Mutating an antibody Fv against a four-helix bundle copper-binding protein

The target is a four-helix bundle copper-binding protein from Bacteroidota, or possibly one domain of it. The Fv sits across neighbouring helices and an adjoining loop.

Target sequence: MNQTHQHDNSQNKDLLSILAQCADECDTCFDACLDNERTDALTKAIRLCRDCAKICRVTASFVASNSEVAKQVVSLCADICKKCAEVCSQDTDIEKETMHCAKICRDCEEACRSYK

Starting Fv: VH: QVQLQQSDAELVKPGASVKISCKASGYTKTYYFMHWVKQKPEQGLEWIGYIILGSGWTKYNEKFKGKATLTADKSSSTAYMQLNSLTSEDSAVYFCKMDPVDYWGQGTTLTVSS VL: DIVMTQSQKFMSTSLGNRVSVTCKASQNVYNMLAWFQQKPGQSPKTLIYSASKRASGVPDRFTGSGSGTDFTLTINNVQSEDLAEYFCQQLNSSEDTFGGGTKLEIK

Predicted structure:
Amino acid sequence: MNQTHQHDNSQNKDLLSILAQCADECDTCFDACLDNERTDALTKAIRLCRDCAKICRVTASFVASNSEVAKQVVSLCADICKKCAEVCSQDTDIEKETMHCAKICRDCEEACRSYK
Amino acid sequence: QVQLQQSDAELVKPGASVKISCKASGYTKTYYFMHWVKQKPEQGLEWIGYIILGSGWTKYNEKFKGKATLTADKSSSTAYMQLNSLTSEDSAVYFCKMDPVDYWGQGTTLTVSS
Amino acid sequence: DIVMTQSQKFMSTSLGNRVSVTCKASQNVYNMLAWFQQKPGQSPKTLIYSASKRASGVPDRFTGSGSGTDFTLTINNVQSEDLAEYFCQQLNSSEDTFGGGTKLEIK
């Protein structure tokens, strides 16, 4: 019987959900920044949103498969989400759209830090 | 010029449910956050949660989980908040607020009286 | 969750003076901080977003400063129409939270 797997699934579902939302929000922010008239001022945010979306999706795969290395991947994801949030929230010339990416990335970082 | 038009004031009995609407106009993008905020007389502002128009993703203040349900209709740019199991503590003015453009609705007064 | 503290509930001043409203976050919120004005009987109006950027149509006498945990809204050359409550809001965490508000009275 696989009862121990059932006890882990609800915690993983919450993390998998925020990882998916963070990836989608980061892609949305990436696209919005490219449409901005000040794209040159947003280069750092653009690159971090791209990276954050990638790591969130990869991390979801490791978590969903109960990988032996999921904890290490989740920790890296947390670090990247933190950096993305900081860049999206620090530049006063950034469009208002990046503030929402920062918000979701903070949520994702907190969720990743809680992973056991 | 973005405008957020909220539905009219409500007078309801305890135990009932109510659904408050917030319609956005004058904004051409279909992806934005709609926040809901509660203000009781003589008290500050409480954040209830947000819904993302576009994806339907929601986030709630823990205090309001089970009390409030946020939904949206993307085609009409209208967000909704349903409040359940109303008590006198739910009597307040409720605001919607759009991000990223930082516009506030005019408020909807809810009075719950026996 | 992140607690936003506005230690001064009331402030009183005279026309033309300079006042500073403070807001302290219980943890780092970067520049994810907004200031709102609510005049009696009205809905809130955004004054400052991203800690220091004025919203459209907000007079130059309103300035925001600070980052991290300590934030200040400064009102220079106070006018009679500035009679209002001012509150901050952090937008960094999953739960947005407001400061308790500061009511500005004009003698």

All structures and binding changes here are computed predictions, not experimental observations. Binder residues carry a VH or VL label, and unlabelled residues belong to the target. Numbering runs sequentially along each chain rather than by an antibody scheme. The starting Fv is the initial running best.

In CDR-H2, VH S55F is predicted to weaken binding greatly. The serine only grazes Gln21, and the mutant cannot be placed reliably on the target, so what the bulky ring does is unclear.

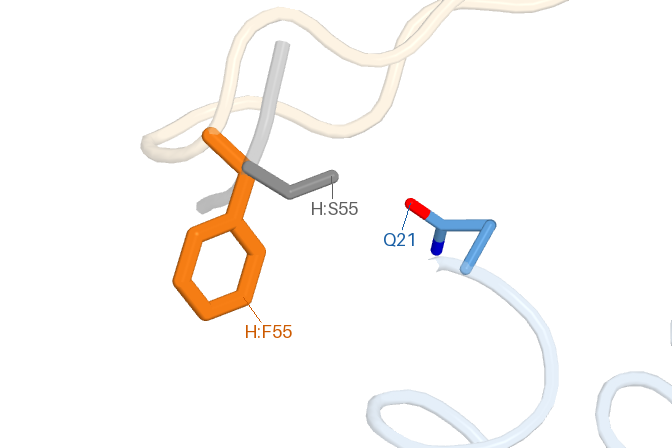
VH S55F overlaid on the earlier pose near Gln21, with the old side chain gray, the new one orange and target residues blue. Only one of the repeated predictions is pictured each time, with dashes for its possible hydrogen bonds; the text goes by what most predictions agree on, which may be fewer bonds.

It would seem that VH P100V/VL S50D leaves predicted affinity much lower. The CDR-H3 proline lightly touches Lys96 and His100, and the CDR-L2 serine brushes Met99. The mutant has no dependable pose, and neither mutation can be blamed separately.

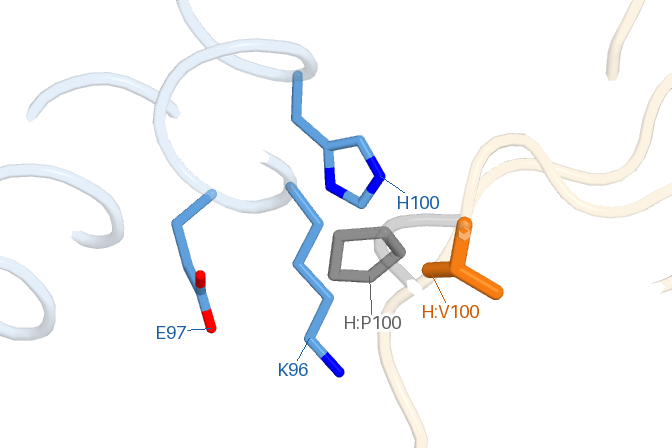
VH P100V with Lys96, Glu97 and His100.

The VH D99L/VL N31T mutant is modelled as a worse binder than the running best. The CDR-H3 aspartate rests against His100, while the CDR-L1 asparagine skims Ser89, Gln90 and Asp91. The new geometry is too uncertain to explain the loss.

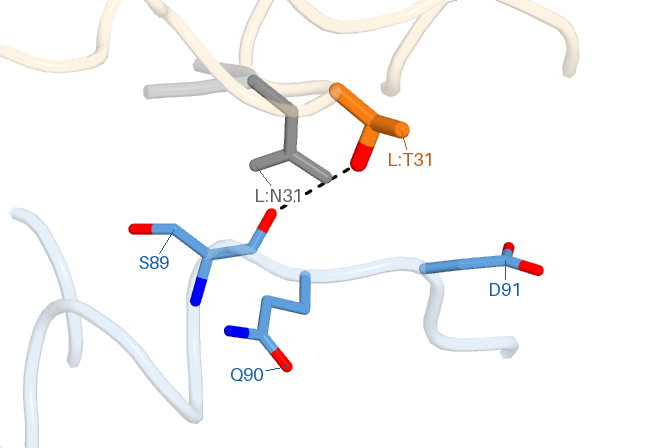
VL N31T with Ser89, Gln90 and Asp91.

In CDR-H3, VH P100L is predicted to strengthen binding. Where proline hardly reaches the target, leucine packs against Met99, His100 and Lys103, plausibly burying the methionine and the hydrocarbon stem of the lysine. Elsewhere, VH Lys59 gains a salt bridge to Glu110, VL Tyr30 meets Ser89, and VL Asn31 hydrogen bonds to the Gln90 backbone. This becomes the running best.

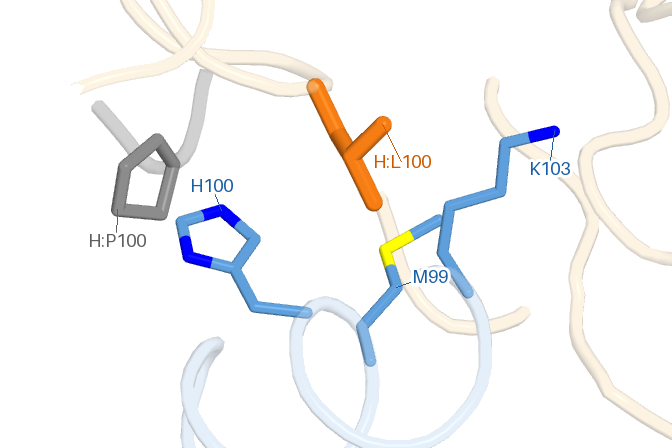
VH P100L with Met99, His100 and Lys103.

VH F33H appears to leave computed affinity lower. This CDR-H1 position keeps its Ile104 contact and adds a hydrogen bond to Asp107, but VH Tyr31 loses its bond to Glu25. The new bond may not repay that loss and the cost of stripping water from histidine.

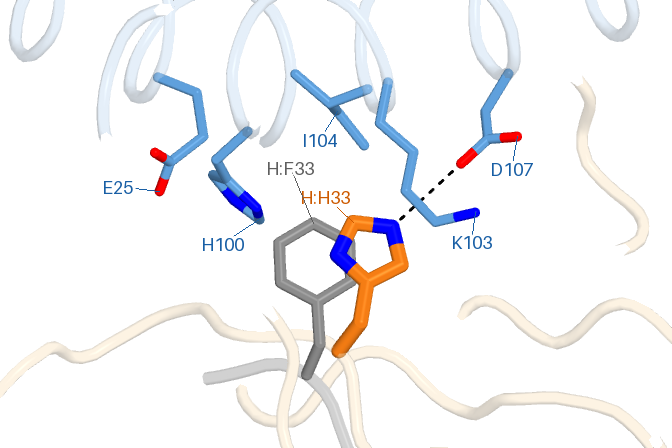
VH F33H with Glu25, His100, Ile104 and Asp107.

The VH F33Y/VH Y50F mutant is predicted to bind about as well as the running best, and is not kept. The new tyrosine lies against His100, Ile104 and Asp107 and hydrogen bonds to the aspartate, while CDR-H2 loses the hydroxyl that did so before. Moving that bond between rings may amount to an even trade.

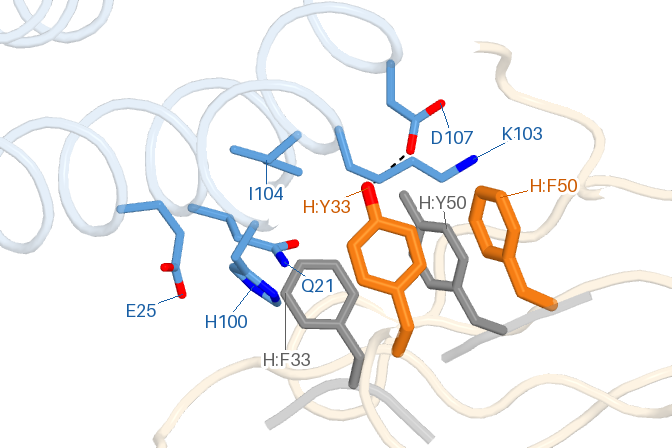
VH F33Y/VH Y50F with His100, Lys103, Ile104 and Asp107.

Across CDR-H2 and CDR-H3, VH S55N/VH L100H is expected to weaken binding sharply. It replaces a serine now bonded to Ser17 and the leucine covering Met99, His100 and Lys103. Losing the nonpolar contact is a plausible cause, but there is no trustworthy mutant pose and the two effects are entangled.

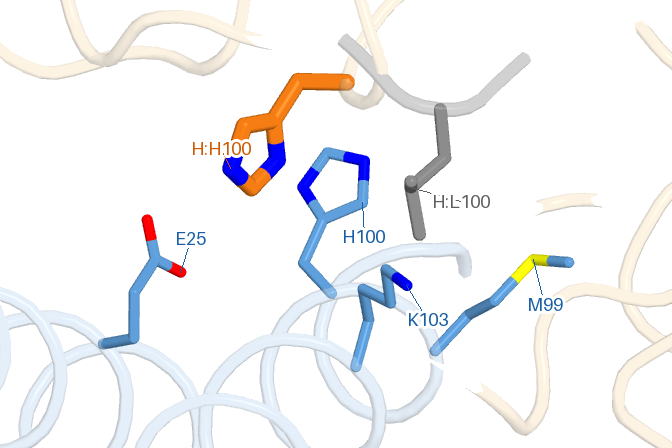
VH L100H overlaid on the earlier pose, with Met99, His100 and Lys103.

It would seem that VL K53N leaves predicted affinity about where it was. The CDR-L2 lysine forms a salt bridge with Asp93 and bonds to the Thr92 backbone. Asparagine gives up the bridge but bonds to the backbones of both Thr92 and Ile94, which may compensate. The lysine stays.

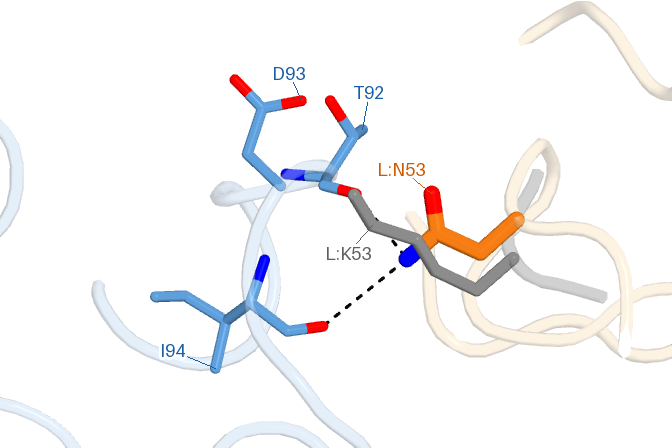
VL K53N with Thr92, Asp93 and Ile94.

The VH W57Y mutant is modelled as a better binder than the running best and takes its place. Both aromatics sit against Asp14 and Ile18 from CDR-H2. Tyrosine is smaller and more polar, but the contacts do not explain the gain.

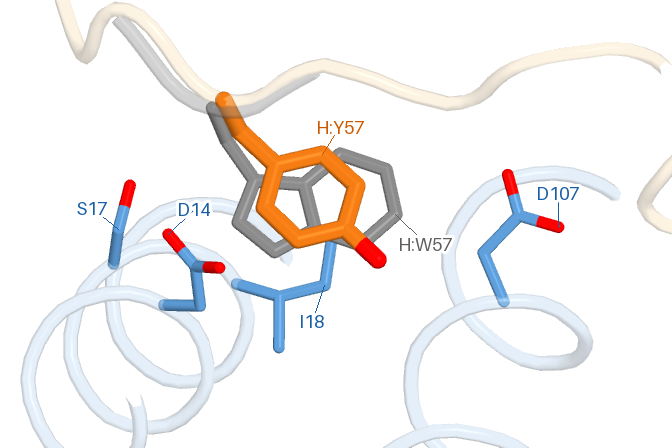
VH W57Y with Asp14, Ser17 and Ile18.

In CDR-L1, VL M32N is predicted to weaken binding. Methionine spans Ser89, Met99, Ala102 and Lys103, whereas asparagine holds only Ser89, adding a hydrogen bond to its backbone. A short amide probably cannot replace that long nonpolar reach.

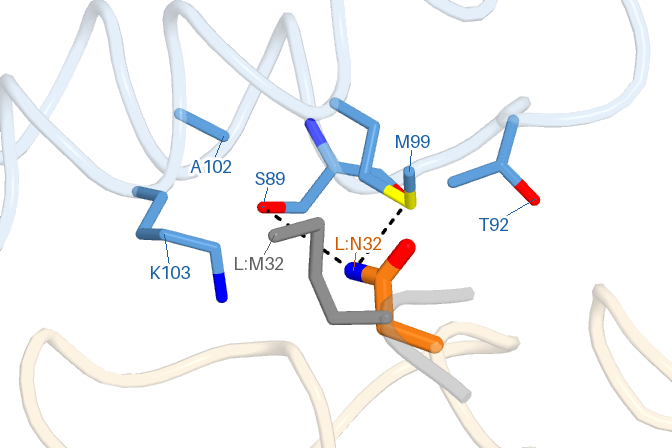
VL M32N with Ser89, Met99, Ala102 and Lys103.

VH Y31N/VL A55E appears to leave computed affinity higher. In CDR-H1, tyrosine packing against Gln21 gives way to an asparagine hydrogen bond, and VH Phe33 now touches that glutamine too. In CDR-L2, an alanine with no lasting contact becomes a glutamate that forms a salt bridge with Lys96. Either mutation could supply the gain, and both are carried forward.

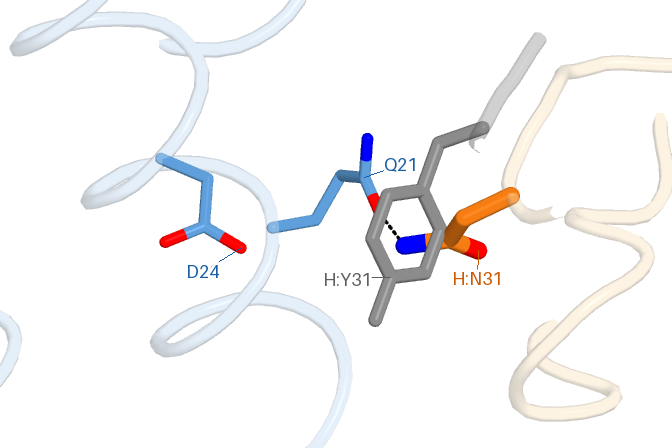
VH Y31N with Gln21 and Asp24.

The VH S55F/VH D99R mutant is predicted to bind worse than the running best. Both old residues make only marginal contact here. Phenylalanine reaches Ser17, Ala20 and Gln21, and arginine pairs with Glu25 and bonds to His100. However, VH Asn31 loses its bond to Gln21 and VH Val101 comes off Lys96, so the larger side chains may be disturbing a better arrangement.

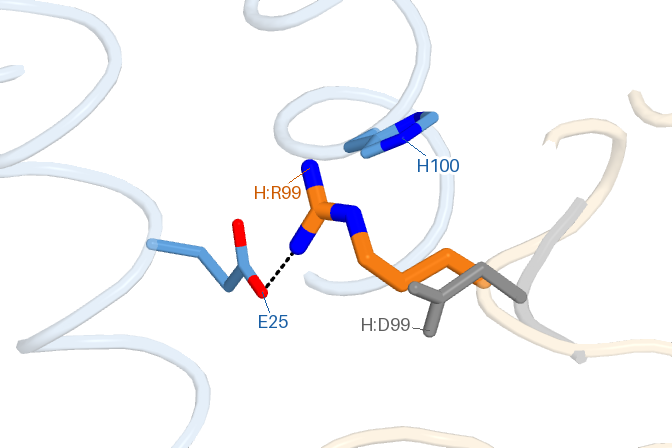
VH D99R with Glu25 and His100.

On the updated running best, VL M32N is predicted to weaken binding greatly. The methionine's packing is lost again, and this time asparagine merely brushes Ser89, Ile94 and Met99. VH Leu100 also loses Lys103, and VH Asn31 and VH Phe33 lose their Gln21 contacts, suggesting that the methionine helps seat both chains.

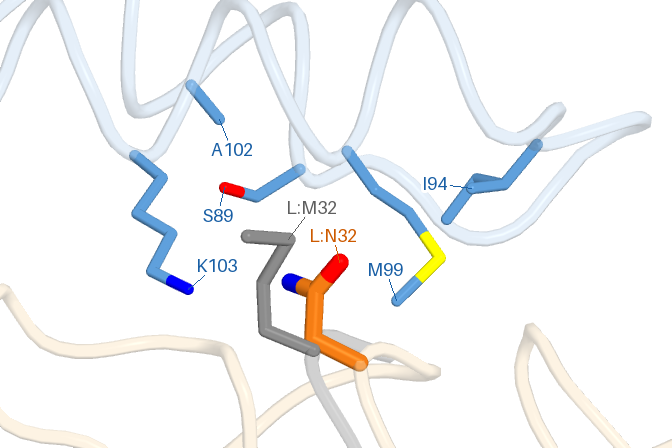
VL M32N with Ser89, Ile94, Met99, Ala102 and Lys103.

It would seem that VH L100V/VL L91F leaves modelled affinity roughly unchanged. Valine keeps the leucine's contacts with Met99, His100 and Lys103, and the CDR-L3 phenylalanine meets Met99 as its predecessor does. Nonpolar coverage is apparently preserved, and the pair is not adopted.

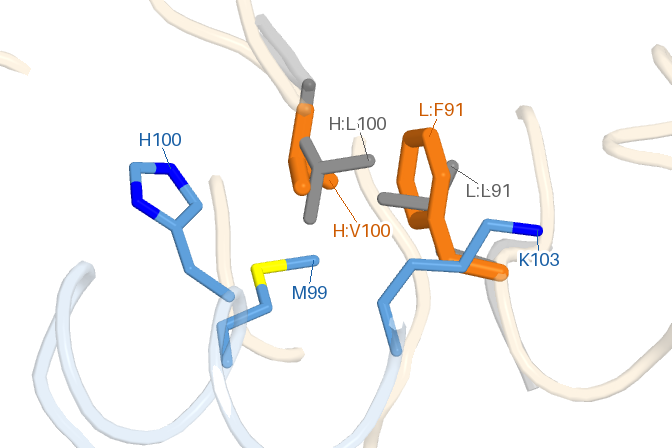
VH L100V/VL L91F with Met99, His100 and Lys103.

The VL N31Y mutant is expected to bind about as well as the running best, which stands. The backbone-to-backbone bond with Ser89 survives, while the bond to the Gln90 backbone is exchanged for ring packing along Gln90, Asp91 and Thr92. The loop seems to accept either arrangement.

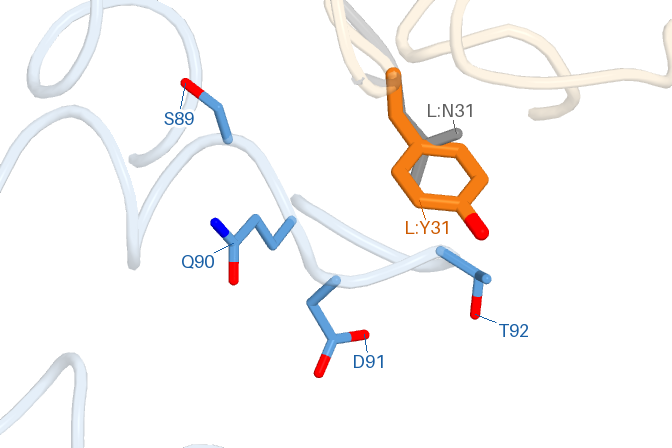
VL N31Y with Ser89, Gln90, Asp91 and Thr92.

In CDR-L2, VL S50A is predicted to leave binding much as it is. Both small side chains rest against Ile94, so the hydroxyl probably adds little here. Serine is retained.

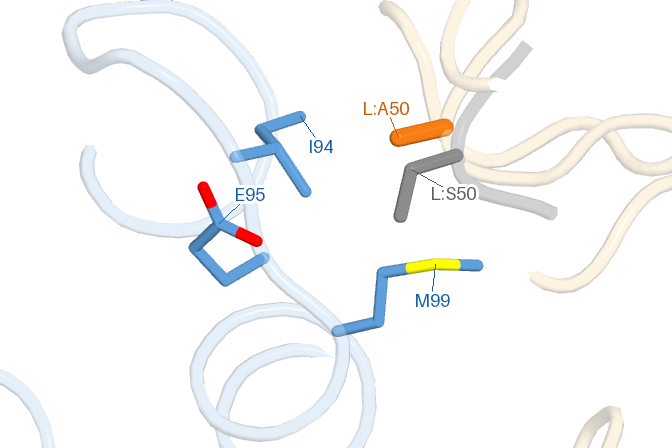
VL S50A with Ile94, Glu95 and Met99.

VH F33D/VL L91F appears to leave predicted affinity higher. Aspartate gives up the ring's contacts with Gln21 and Ile104 but stays against His100 and hydrogen bonds to it, a natural pairing of carboxylate and imidazole. VL Phe91 keeps the Met99 contact. Elsewhere, VH Lys59 gains packing against Asp107 and VL Ser94 loses a bond to Glu110. Neither mutation is tested alone, so the credit goes to the pair, and both are kept.

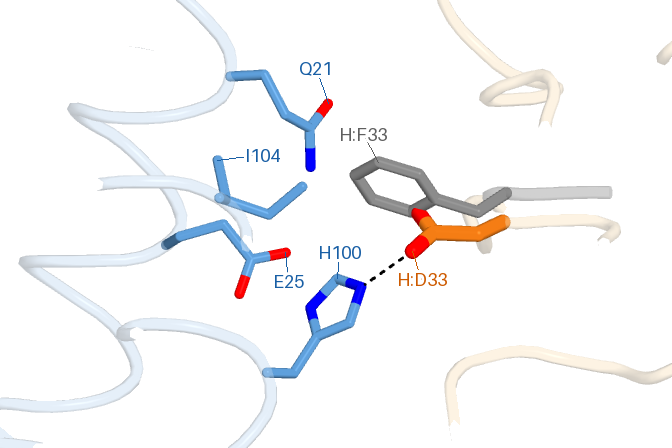
VH F33D with Gln21, Glu25, His100 and Ile104.

The best design overall carries VH Y31N/F33D/W57Y/P100L and VL A55E/L91F. It is predicted to bind far better than the starting Fv, with a confidently modelled interface.

Final Fv: VH: QVQLQQSDAELVKPGASVKISCKASGYTKTNYDMHWVKQKPEQGLEWIGYIILGSGYTKYNEKFKGKATLTADKSSSTAYMQLNSLTSEDSAVYFCKMDLVDYWGQGTTLTVSS VL: DIVMTQSQKFMSTSLGNRVSVTCKASQNVYNMLAWFQQKPGQSPKTLIYSASKRESGVPDRFTGSGSGTDFTLTINNVQSEDLAEYFCQQFNSSEDTFGGGTKLEIK

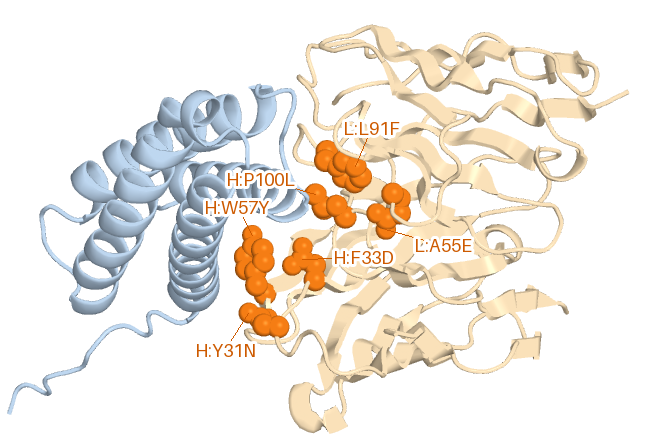
The whole final complex, with the target pale blue, the binder pale orange and side chains that differ from the start as orange spheres.

The predictions favor a nonpolar centre over Met99 and its neighbours, built from VH Leu100, VL Met32 and leucine or phenylalanine at VL position 91. Around it they favor complementary charges: VL Glu55 with Lys96, VL Asp96 with Lys103, and VH Lys59 with Asp107 and Glu110. Short polar side chains suit Gln21 and His100, through VH Asn31 and VH Asp33 respectively, although each arrives with a partner mutation. VH Tyr50 supplies a hydroxyl to Asp107, and tyrosine is preferred to tryptophan at VH position 57.

The loop-facing VL positions 31, 50 and 53 tolerate tyrosine, alanine and asparagine respectively, without predicted gain. The predictions argue against asparagine at VL position 32, histidine at VH position 33 and phenylalanine at VH position 55. Replacing VH Asp99, or introducing VH His100 or VL Asp50, also looks unfavorable, though that evidence comes only from double mutants.